Mutating a nanobody against a Nocardia DUF4288 protein

The target is a DUF4288 domain-containing protein from Nocardia, possibly one domain of it: MAKSPYIAITLFKFTSDAPDHVPLYREDTTLVYAESEEEARELAEVNFRSDEGSYKNEAGDSITVTPTAIIDVTASLTSDLSEGGDLYSRHFRDFEAYSKWETLLDD

The starting nanobody, numbered sequentially rather than by an antibody scheme, is: EVQLVESGGGLVQPGGSLRLSCAASGGTSDDITTGWFRQAPGKEREFVAAIQSNKDKTAYADSVKGRFTISADNSKNTAYLQMNSLKPEDTAVYYCAKWDPYVILDWGQGTLVTVSS

Computed backbone of the complex, before any changes:
């Protein structure tokens, strides 16, 4: 079967051994190609697990990356990416909750 | 064109060991990852282990960490899964696969592992 584009949304937690550290979170949006949603989830799981690890930052702190959640895996809204188009949409109702965490909103 | 052939499955008692092999009949690439998935009856196929042999990077499902070890011999185009301390819950058809980071390239046909008294 032909492979189609899927969007995987994954969440990672970054923690440090520094005494004043506040955890940092990263949400990734990843394009994968698969023959089905099941295959896309399998590939997303491998990539999600493969990002677990540790490294040293410039200050010498030990940073641990913890795979936290696979938020979503679904077919891209646009299948022919050479023409551009929408990839992913998510609906919600609670704008006040969104405004509290979305730092890219003005004010 | 790549073909993957699994071998090494069979019947083993709880606590026993098996070593699975996944031989490829194609070239290798620096970015190709090889690994194993398994599917128990009535369940979805789940990730087990992966190795990116050119970088010596491995990943494991939580359920097998500490019991299973994945390795590769690039001179033979073969990946191995050493399965120790086997449990009845490990009973499944084990599939090897090759992929780059964003596309699964090929699947093997599977080898059955049965862990039973």
């Amino acid at each position: 079967m032909a492979k189609s584009p899927y969007i995987a949304i994954t969440l990672f937690k970054f923690t440090s051994d520094a005494p004043d550290h506040v955890p940092l979170y990263r949400e990734d949006t990843t394009l994968v190609y698969a023959e089905s949603e099941e295959e896309a989830r399998e590939l997303a799981e491998v990539n999600f697990r493969s990002d677990e690890g540790s490294y040293k930052n410039e200050a010498g702190d030990s940073i641990t990356v913890t795979p936290t959640a696979i938020i979503d895996v679904t077919a891209s809204l646009t299948s022919d990416l050479s023409e551009g188009g929408d990839l992913y949409s998510r609906h919600f109702r609670d704008f006040e909750a969104y405004s509290k965490w979305e730092t890219l909103l003005d004010d | 064109e790549v073909q993957l052939v699994e071998s090494g499955g069979g019947l083993v008692q709880p606590g026993g060991s098996l070593r699975l092999s996944c031989a490829a009949s194609g070239g290798t690439s620096d970015d190709i990852t090889t690994g194993w998935f398994r599917q128990a009856p009535g369940k979805e196929r789940e990730f087990v282990a992966a190795i990116q042999s050119n970088k010596d990077k491995t990943a494991y499902a939580d359920s097998v960490k500490g019991r299973f070890t994945i390795s590769a011999d690039n001179s033979k185009n073969t990946a191995y899964l050493q399965m120790n301390s086997l449990k009845p819950e490990d009973t499944a058809v084990y599939y090897c696969a090759k992929w780059d980071p964003y596309v699964i390239l090929d699947w093997g046909q599977g080898t059955l592992v049965t862990v039973s008294s």

Every structure and every effect on binding here is a computational prediction, and none is a measurement.

The first design carries p.Tyr102Arg, in the nanobody's CDR3. The tyrosine lies against target Thr30, and its backbone hydrogen bonds to that of target Tyr33. This variant is predicted to lose affinity relative to the start. It has no reliable modeled pose, so there are no new contacts to explain the loss.

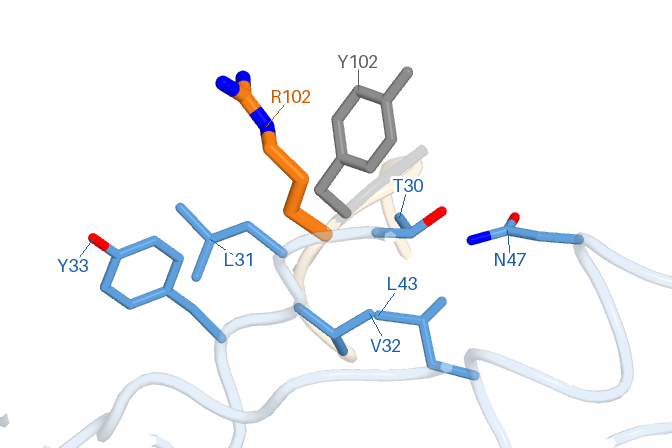
The site of p.Tyr102Arg, with the old side chain gray, the new one orange, and target residues, including Thr30 and Tyr33, blue. These views use one predicted model apiece and draw its polar contacts as dashes; a bond that most other predictions lack is treated as absent in the text.

Next door is p.Pro101Ser, where the proline's backbone hydrogen bonds to target Asn47. On its own, the mutation appears binding-neutral in the model, and the start remains the running best. Serine makes the same bond, which presumably needs neither side chain.

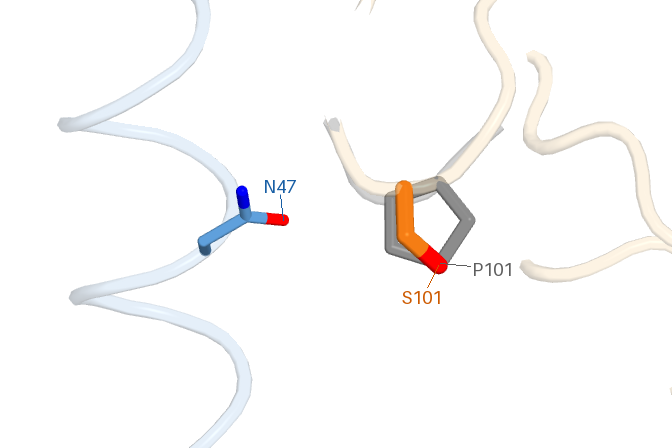
The p.Pro101Ser mutation beside target Asn47.

The following design pairs p.Tyr102Trp with p.Ile104Thr. The tyrosine contacts target Thr30 and Tyr33, while the isoleucine rests on target Glu39 and Leu43 and bonds through its backbone to target Lys3. Modeled together, they appear to leave binding unaffected, and neither is kept. The pose shifts: tryptophan reaches target Ala8, Thr30, Val32, Ala44 and Asn47, while threonine only grazes target Leu43. Binder Leu105 joins the interface, but several framework contacts go, so gains and losses may cancel.

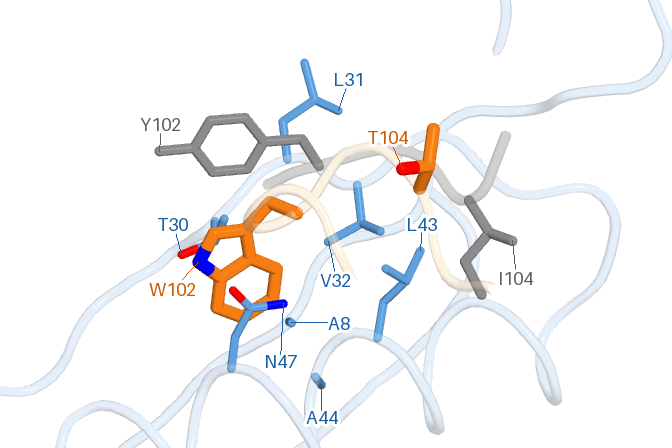
The p.Tyr102Trp and p.Ile104Thr mutations, with target residues including Thr30, Val32, Leu43 and Asn47.

With p.Tyr102Leu, an aliphatic side chain replaces the ring lying on target Thr30. Predicted binding seems weaker than for the running best. The nanobody cannot be placed with confidence, which leaves the cause open, though hydrophobicity alone is apparently not enough here.

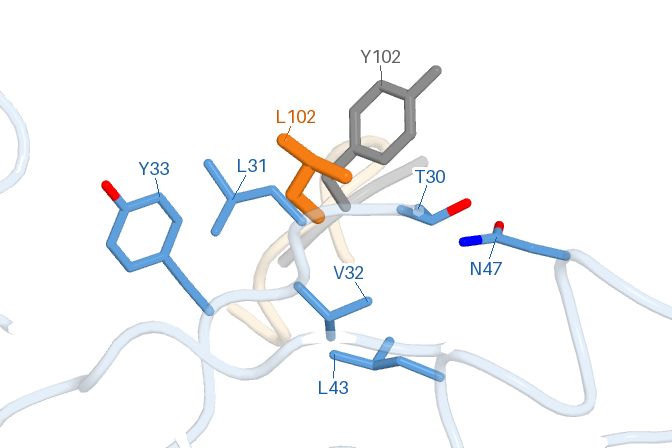
The p.Tyr102Leu mutation near target Thr30 through Tyr33.

Then come p.Lys55Arg and p.Pro101Arg together. The CDR2 lysine has no lasting target contact, and the proline has only its backbone bond to target Asn47. The variant is expected to gain affinity, and it becomes the running best. Binder Arg101 keeps that bond, packs against Asn47 and forms a salt bridge with target Asp51, whereas binder Arg55 finds no steady partner. The new charge pair is the likelier cause, but this design cannot separate the two mutations.

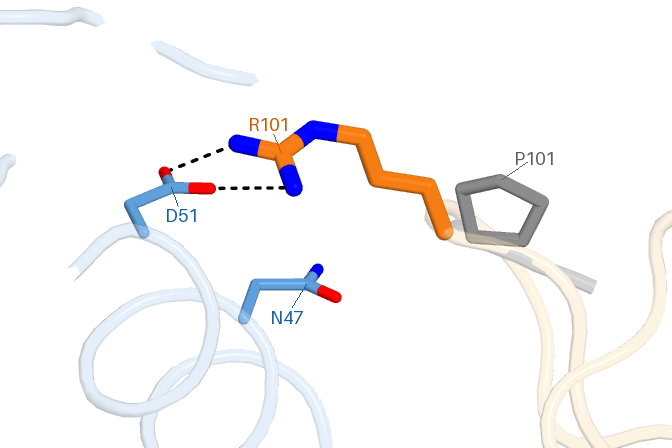
The p.Pro101Arg mutation with target Asn47 and Asp51.

On that background, p.Tyr102Ser removes the ring that touches target Thr30. Taken alone, it is predicted to favor binding, and it is carried forward. Serine gives up the Thr30 contact but keeps the backbone bond to target Tyr33, and binder Val103 now also leans on Tyr33. The loop may be settling better along the target's strand.

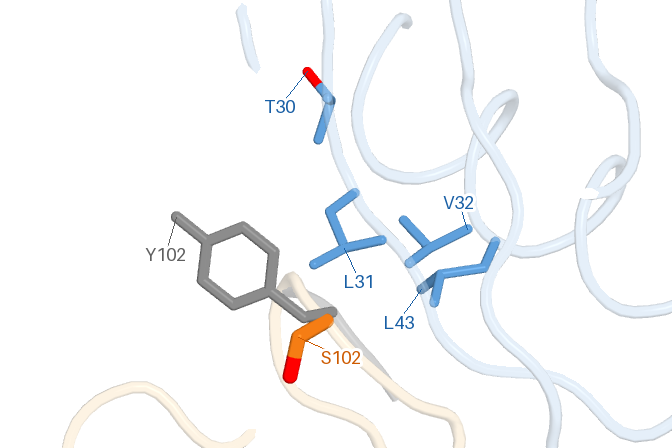
The p.Tyr102Ser mutation with target Thr30, Leu31, Val32 and Leu43.

Earlier in CDR3, p.Trp99Leu changes a residue sitting on Leu43 and Val46 of the target's helix. The modeled change appears to enhance binding, giving a new running best. Leucine covers the same two residues, and three contacts seen at the start return: binder Phe47 with target Glu45, binder Ala59 with target Arg49, and the salt bridge from binder Lys65 to target Glu52. A smaller hydrophobic group probably lets the rest of the nanobody seat more closely.

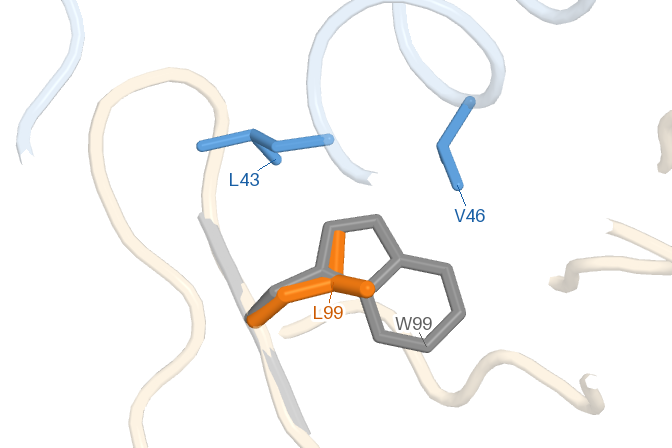
The p.Trp99Leu mutation against target Leu43 and Val46.

The next mutation, p.Val103Tyr, replaces the valine that touches target Lys3 and Tyr33. Computed binding strength seems far lower than for the running best. The tyrosine meets target Thr30 and Val32 instead, suggesting that the ring does not fit the valine's place and that its new contacts are a poor exchange.

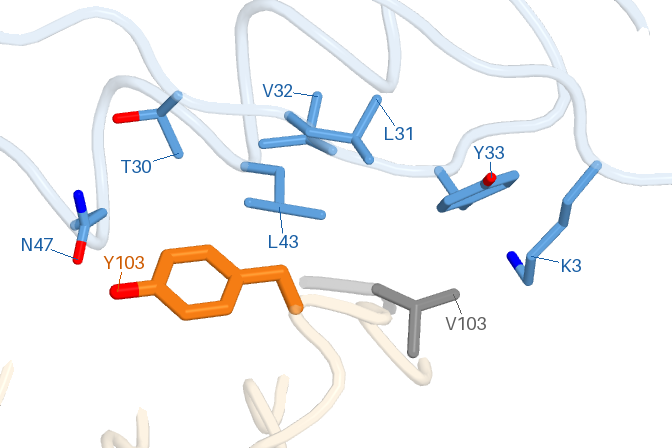
The p.Val103Tyr mutation, with target residues including Lys3, Thr30, Val32 and Tyr33.

Another design combines p.Gln52Leu and p.Asp100Ser. The CDR2 glutamine has no stable contact, and the CDR3 aspartate just brushes target Leu43 and Asn47. This variant is predicted to lose affinity. Serine brushes the same residues, and leucine grazes target Ser50. Binder Lys57 gains a hydrogen bond to the backbone of target Glu52, but binder Trp107 leaves target Glu42, and binder Lys65 comes near the like charge of target Arg49. Lost packing and repulsion could account for the decline.

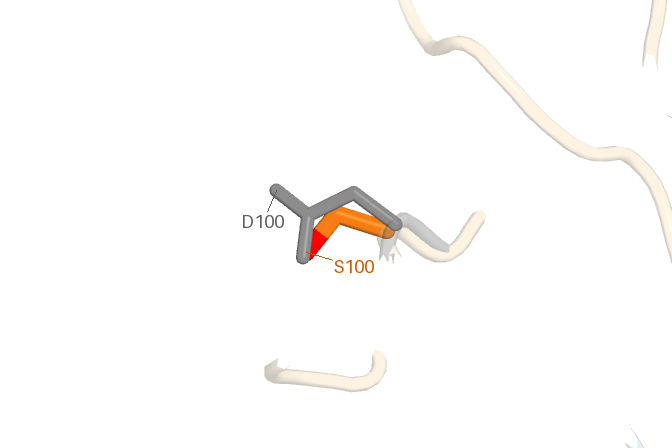
The p.Asp100Ser mutation, with no target residue near enough to draw.

The reversion p.Arg101Pro exchanges the arginine that engages target Asn47 and Asp51 for the original proline. By itself, it appears to disfavor binding in the model. The backbone bond survives, but the packing and salt bridge go, as do the contacts of binder Trp107 with target Glu39 and Glu42. Since binder Arg55 is still present, this isolates a contribution from Arg101, which stays.

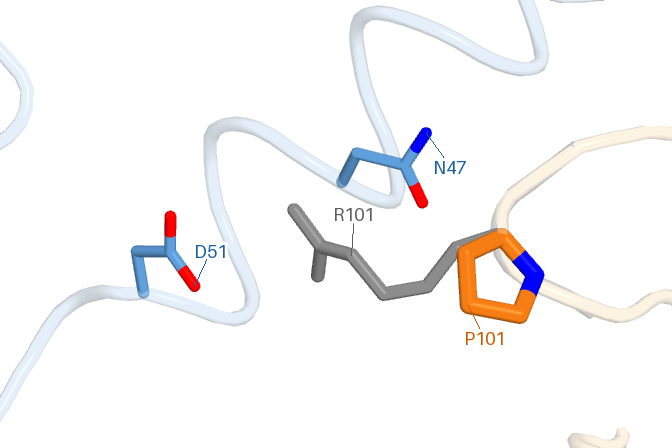
The p.Arg101Pro mutation beside target Asn47 and Asp51.

Now p.Gln52Leu is made alone, at the glutamine that lacks a steady partner. As modeled, it appears to leave binding unchanged, and it is not kept. Leucine again skims target Ser50, and binder Lys57 again bonds to target Glu52. The earlier pair's loss therefore probably comes from p.Asp100Ser, alone or in combination.

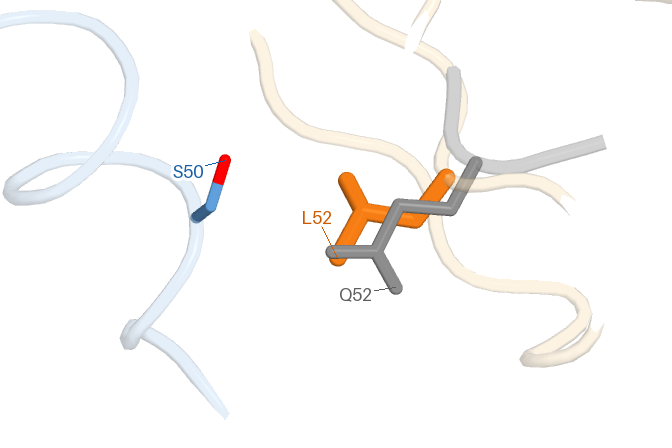
The p.Gln52Leu mutation near target Ser50.

In CDR1, p.Thr33Asn alters a threonine with no persistent target contact. Predicted binding seems weaker than for the running best. Asparagine has no such contact either, yet binder Leu99 loses target Leu43 and binder Trp107 loses target Glu42. The effect looks indirect, perhaps through the way this position supports CDR3.

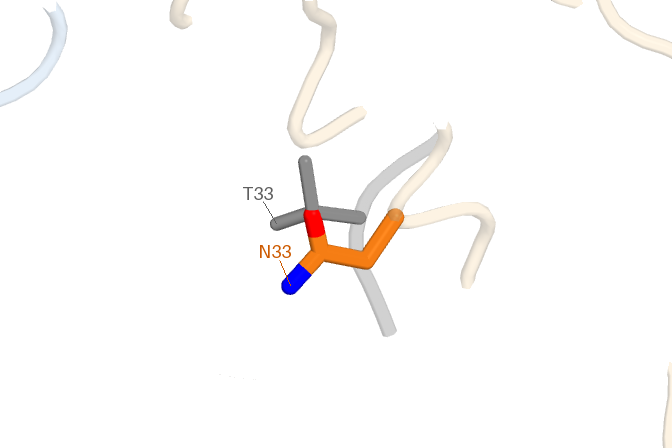
The p.Thr33Asn mutation, with no target residue within drawing range.

The pair p.Ile32Leu and p.Gln52Leu changes two residues that make no regular contact with the target. The variant is expected to keep the affinity of the running best, and it does not replace it. The only addition is the faint touch of binder Leu52 on target Ser50, probably too little to matter.

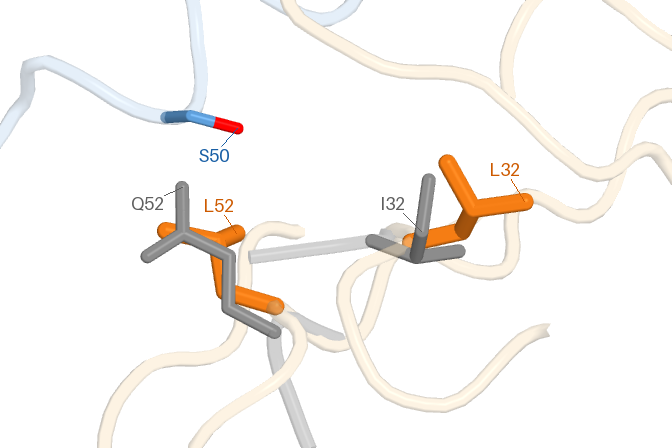
The p.Ile32Leu and p.Gln52Leu mutations, with target Ser50.

Next, p.Asp31Thr accompanies p.Val103Tyr. The CDR1 aspartate has no steady partner, while the valine lies against target Lys3 and Tyr33. Taken together, they are predicted to disfavor binding strongly. No dependable pose emerges, but the result resembles that of p.Val103Tyr alone.

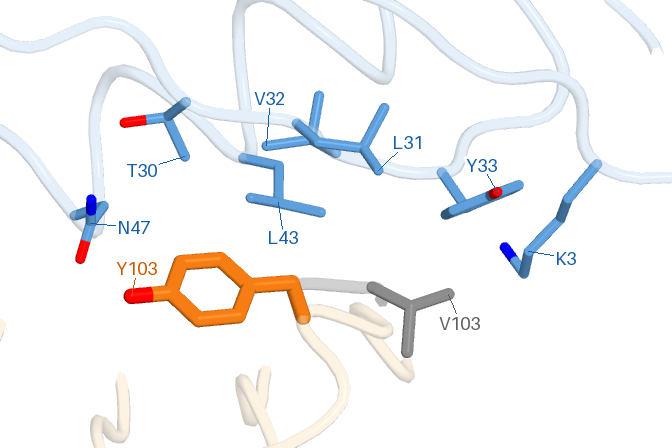
The p.Val103Tyr mutation of this pair, with target residues including Lys3 and Tyr33.

A separate design tests p.Asp31Thr singly, at that same unengaged aspartate. The modeled mutation appears to leave binding unaffected and is not retained. Threonine makes no lasting contact either, which points to the tyrosine as the source of the previous loss.

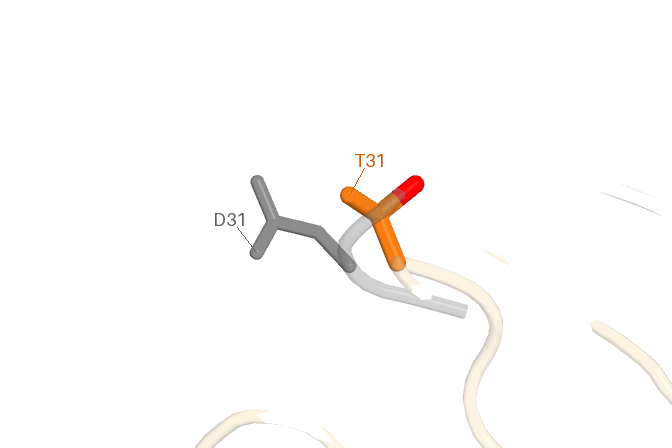
The p.Asp31Thr mutation, with no target residue close enough to show.

In CDR2, p.Ser53Glu and p.Asp56Gly replace two more residues without stable target contacts. Computed binding seems level with the running best, which stands. Neither new residue engages the target. Binder Lys57 gains a bond to the backbone of target Glu52 while binder Asp62 loses its salt bridge to target Arg49, possibly an even trade.

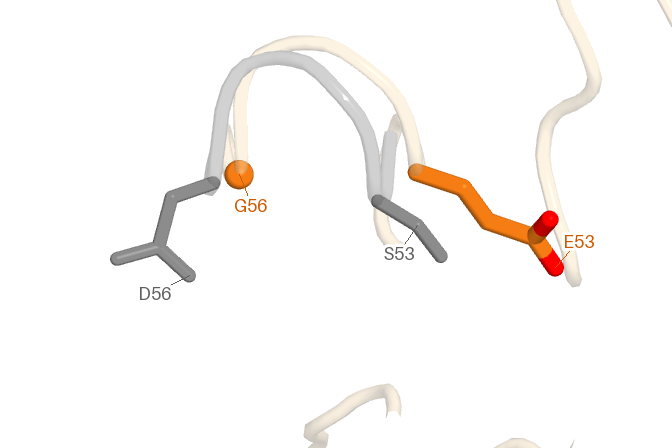
The p.Ser53Glu and p.Asp56Gly mutations, with no target residue near enough to draw.

Back in CDR3, p.Ser102Lys changes the serine whose backbone pairs with target Tyr33. The variant is predicted to match the affinity of the running best, so serine stays. Lysine makes the same backbone bond and nothing more, suggesting that the main chain does the work. Size alone therefore cannot explain the results for arginine and leucine, which were modeled on the starting background.

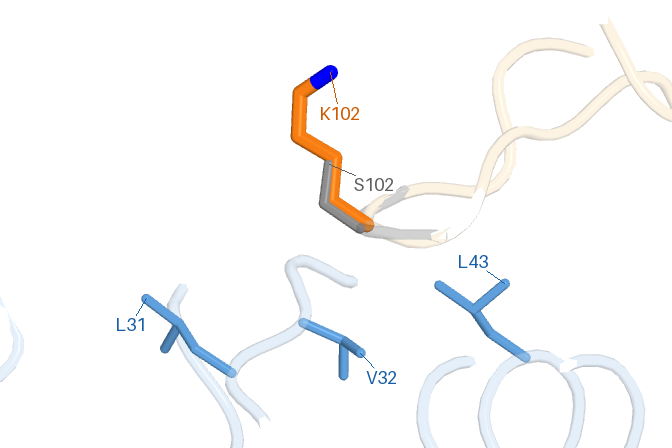
The p.Ser102Lys mutation with target Leu31, Val32 and Leu43.

The mutation p.Ala59Ser adds a hydroxyl to a CDR2 methyl group tucked against target Arg49 and Ser50. On its own, it is predicted to disfavor binding severely. The model yields no trustworthy pose, so any reason is tentative, but a close-packed site may offer the hydroxyl neither room nor a hydrogen-bonding partner.

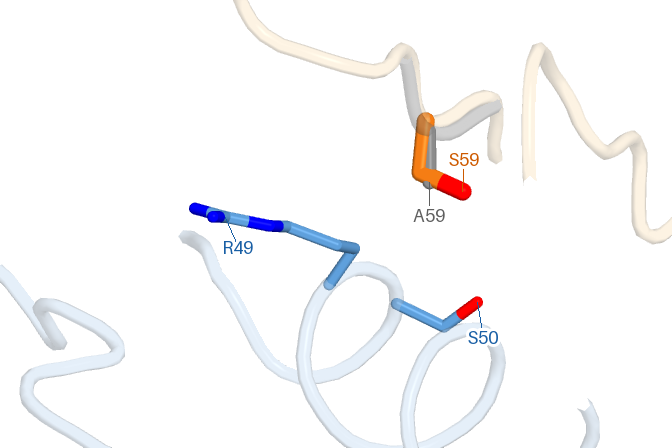
The p.Ala59Ser variant laid onto the earlier design's pose, with target Arg49 and Ser50.

Another pairing is p.Lys57Arg with p.Ile104Tyr. The lysine rests on target Ser50 and hydrogen bonds to its backbone, and the isoleucine contacts target Lys3, Glu39 and Leu43. Modeled together, they appear to impair binding greatly. There is no reliable pose to inspect. Both mutations enlarge a contact residue, so crowding is plausible, but neither can be singled out.

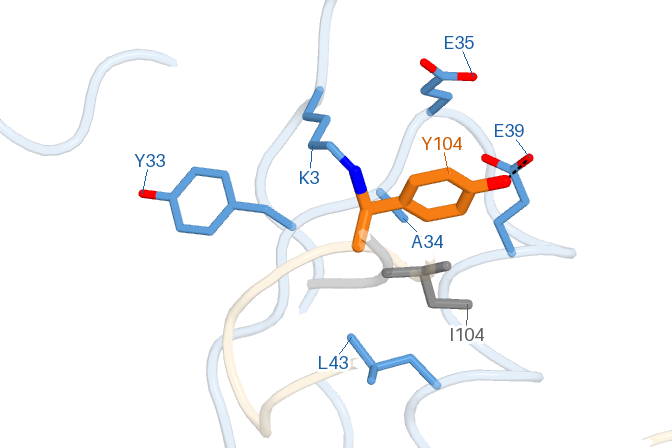
The p.Ile104Tyr mutation, with target residues including Lys3, Tyr33, Glu39 and Leu43.

The best design overall carries p.Lys55Arg, p.Trp99Leu, p.Pro101Arg and p.Tyr102Ser. It is predicted to bind far better than the start, with moderate confidence in the modeled interface.

Its sequence is: EVQLVESGGGLVQPGGSLRLSCAASGGTSDDITTGWFRQAPGKEREFVAAIQSNRDKTAYADSVKGRFTISADNSKNTAYLQMNSLKPEDTAVYYCAKLDRSVILDWGQGTLVTVSS

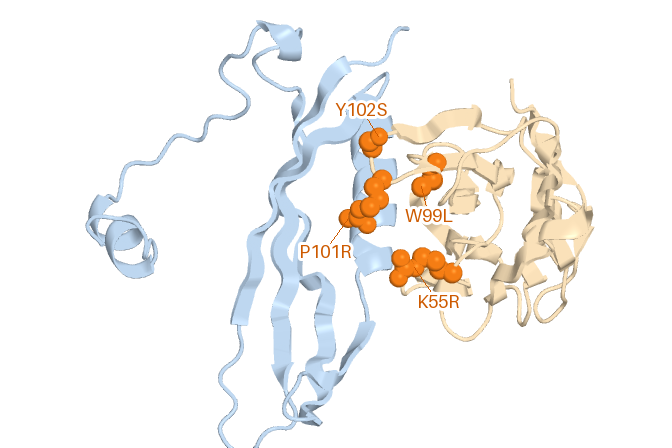
The whole final complex, with the target pale blue, the binder pale orange and the side chains that differ from the start as orange spheres.

The predictions favor a binder that covers the target's helix from Glu39 to Asp51 while running CDR3 along the strand at target Tyr33. On the helix, they favor hydrophobic cover for target Leu43 and Val46, supplied by binder Leu99, Ile104, Phe37 and Phe47, with leucine preferred to tryptophan at 99. Complementary charges surround this patch. Binder Arg101 with target Asp51 has the most direct support, while binder Arg45, Asp62 and Lys65 pair with target Glu42, Arg49 and Glu52 respectively, and binder Trp107 meets target Glu39 and Glu42. These framework residues are never mutated, so their importance is inferred from contacts.

Elsewhere on the binder, the predictions favor compact side chains in close quarters, namely alanine at 59 and valine at 103. Position 102 seems to need its backbone bond to target Tyr33, which serine and lysine both provide in the final background. The changes to avoid are tyrosine at 103, serine at 59, asparagine at 33, a return to proline at 101 and, at least in the starting loop, arginine or leucine at 102. The predictions also argue against p.Lys57Arg with p.Ile104Tyr, and probably against p.Asp100Ser. The mutations tried at binder positions 31, 32, 52, 53 and 56 appear tolerated but bring no predicted gain.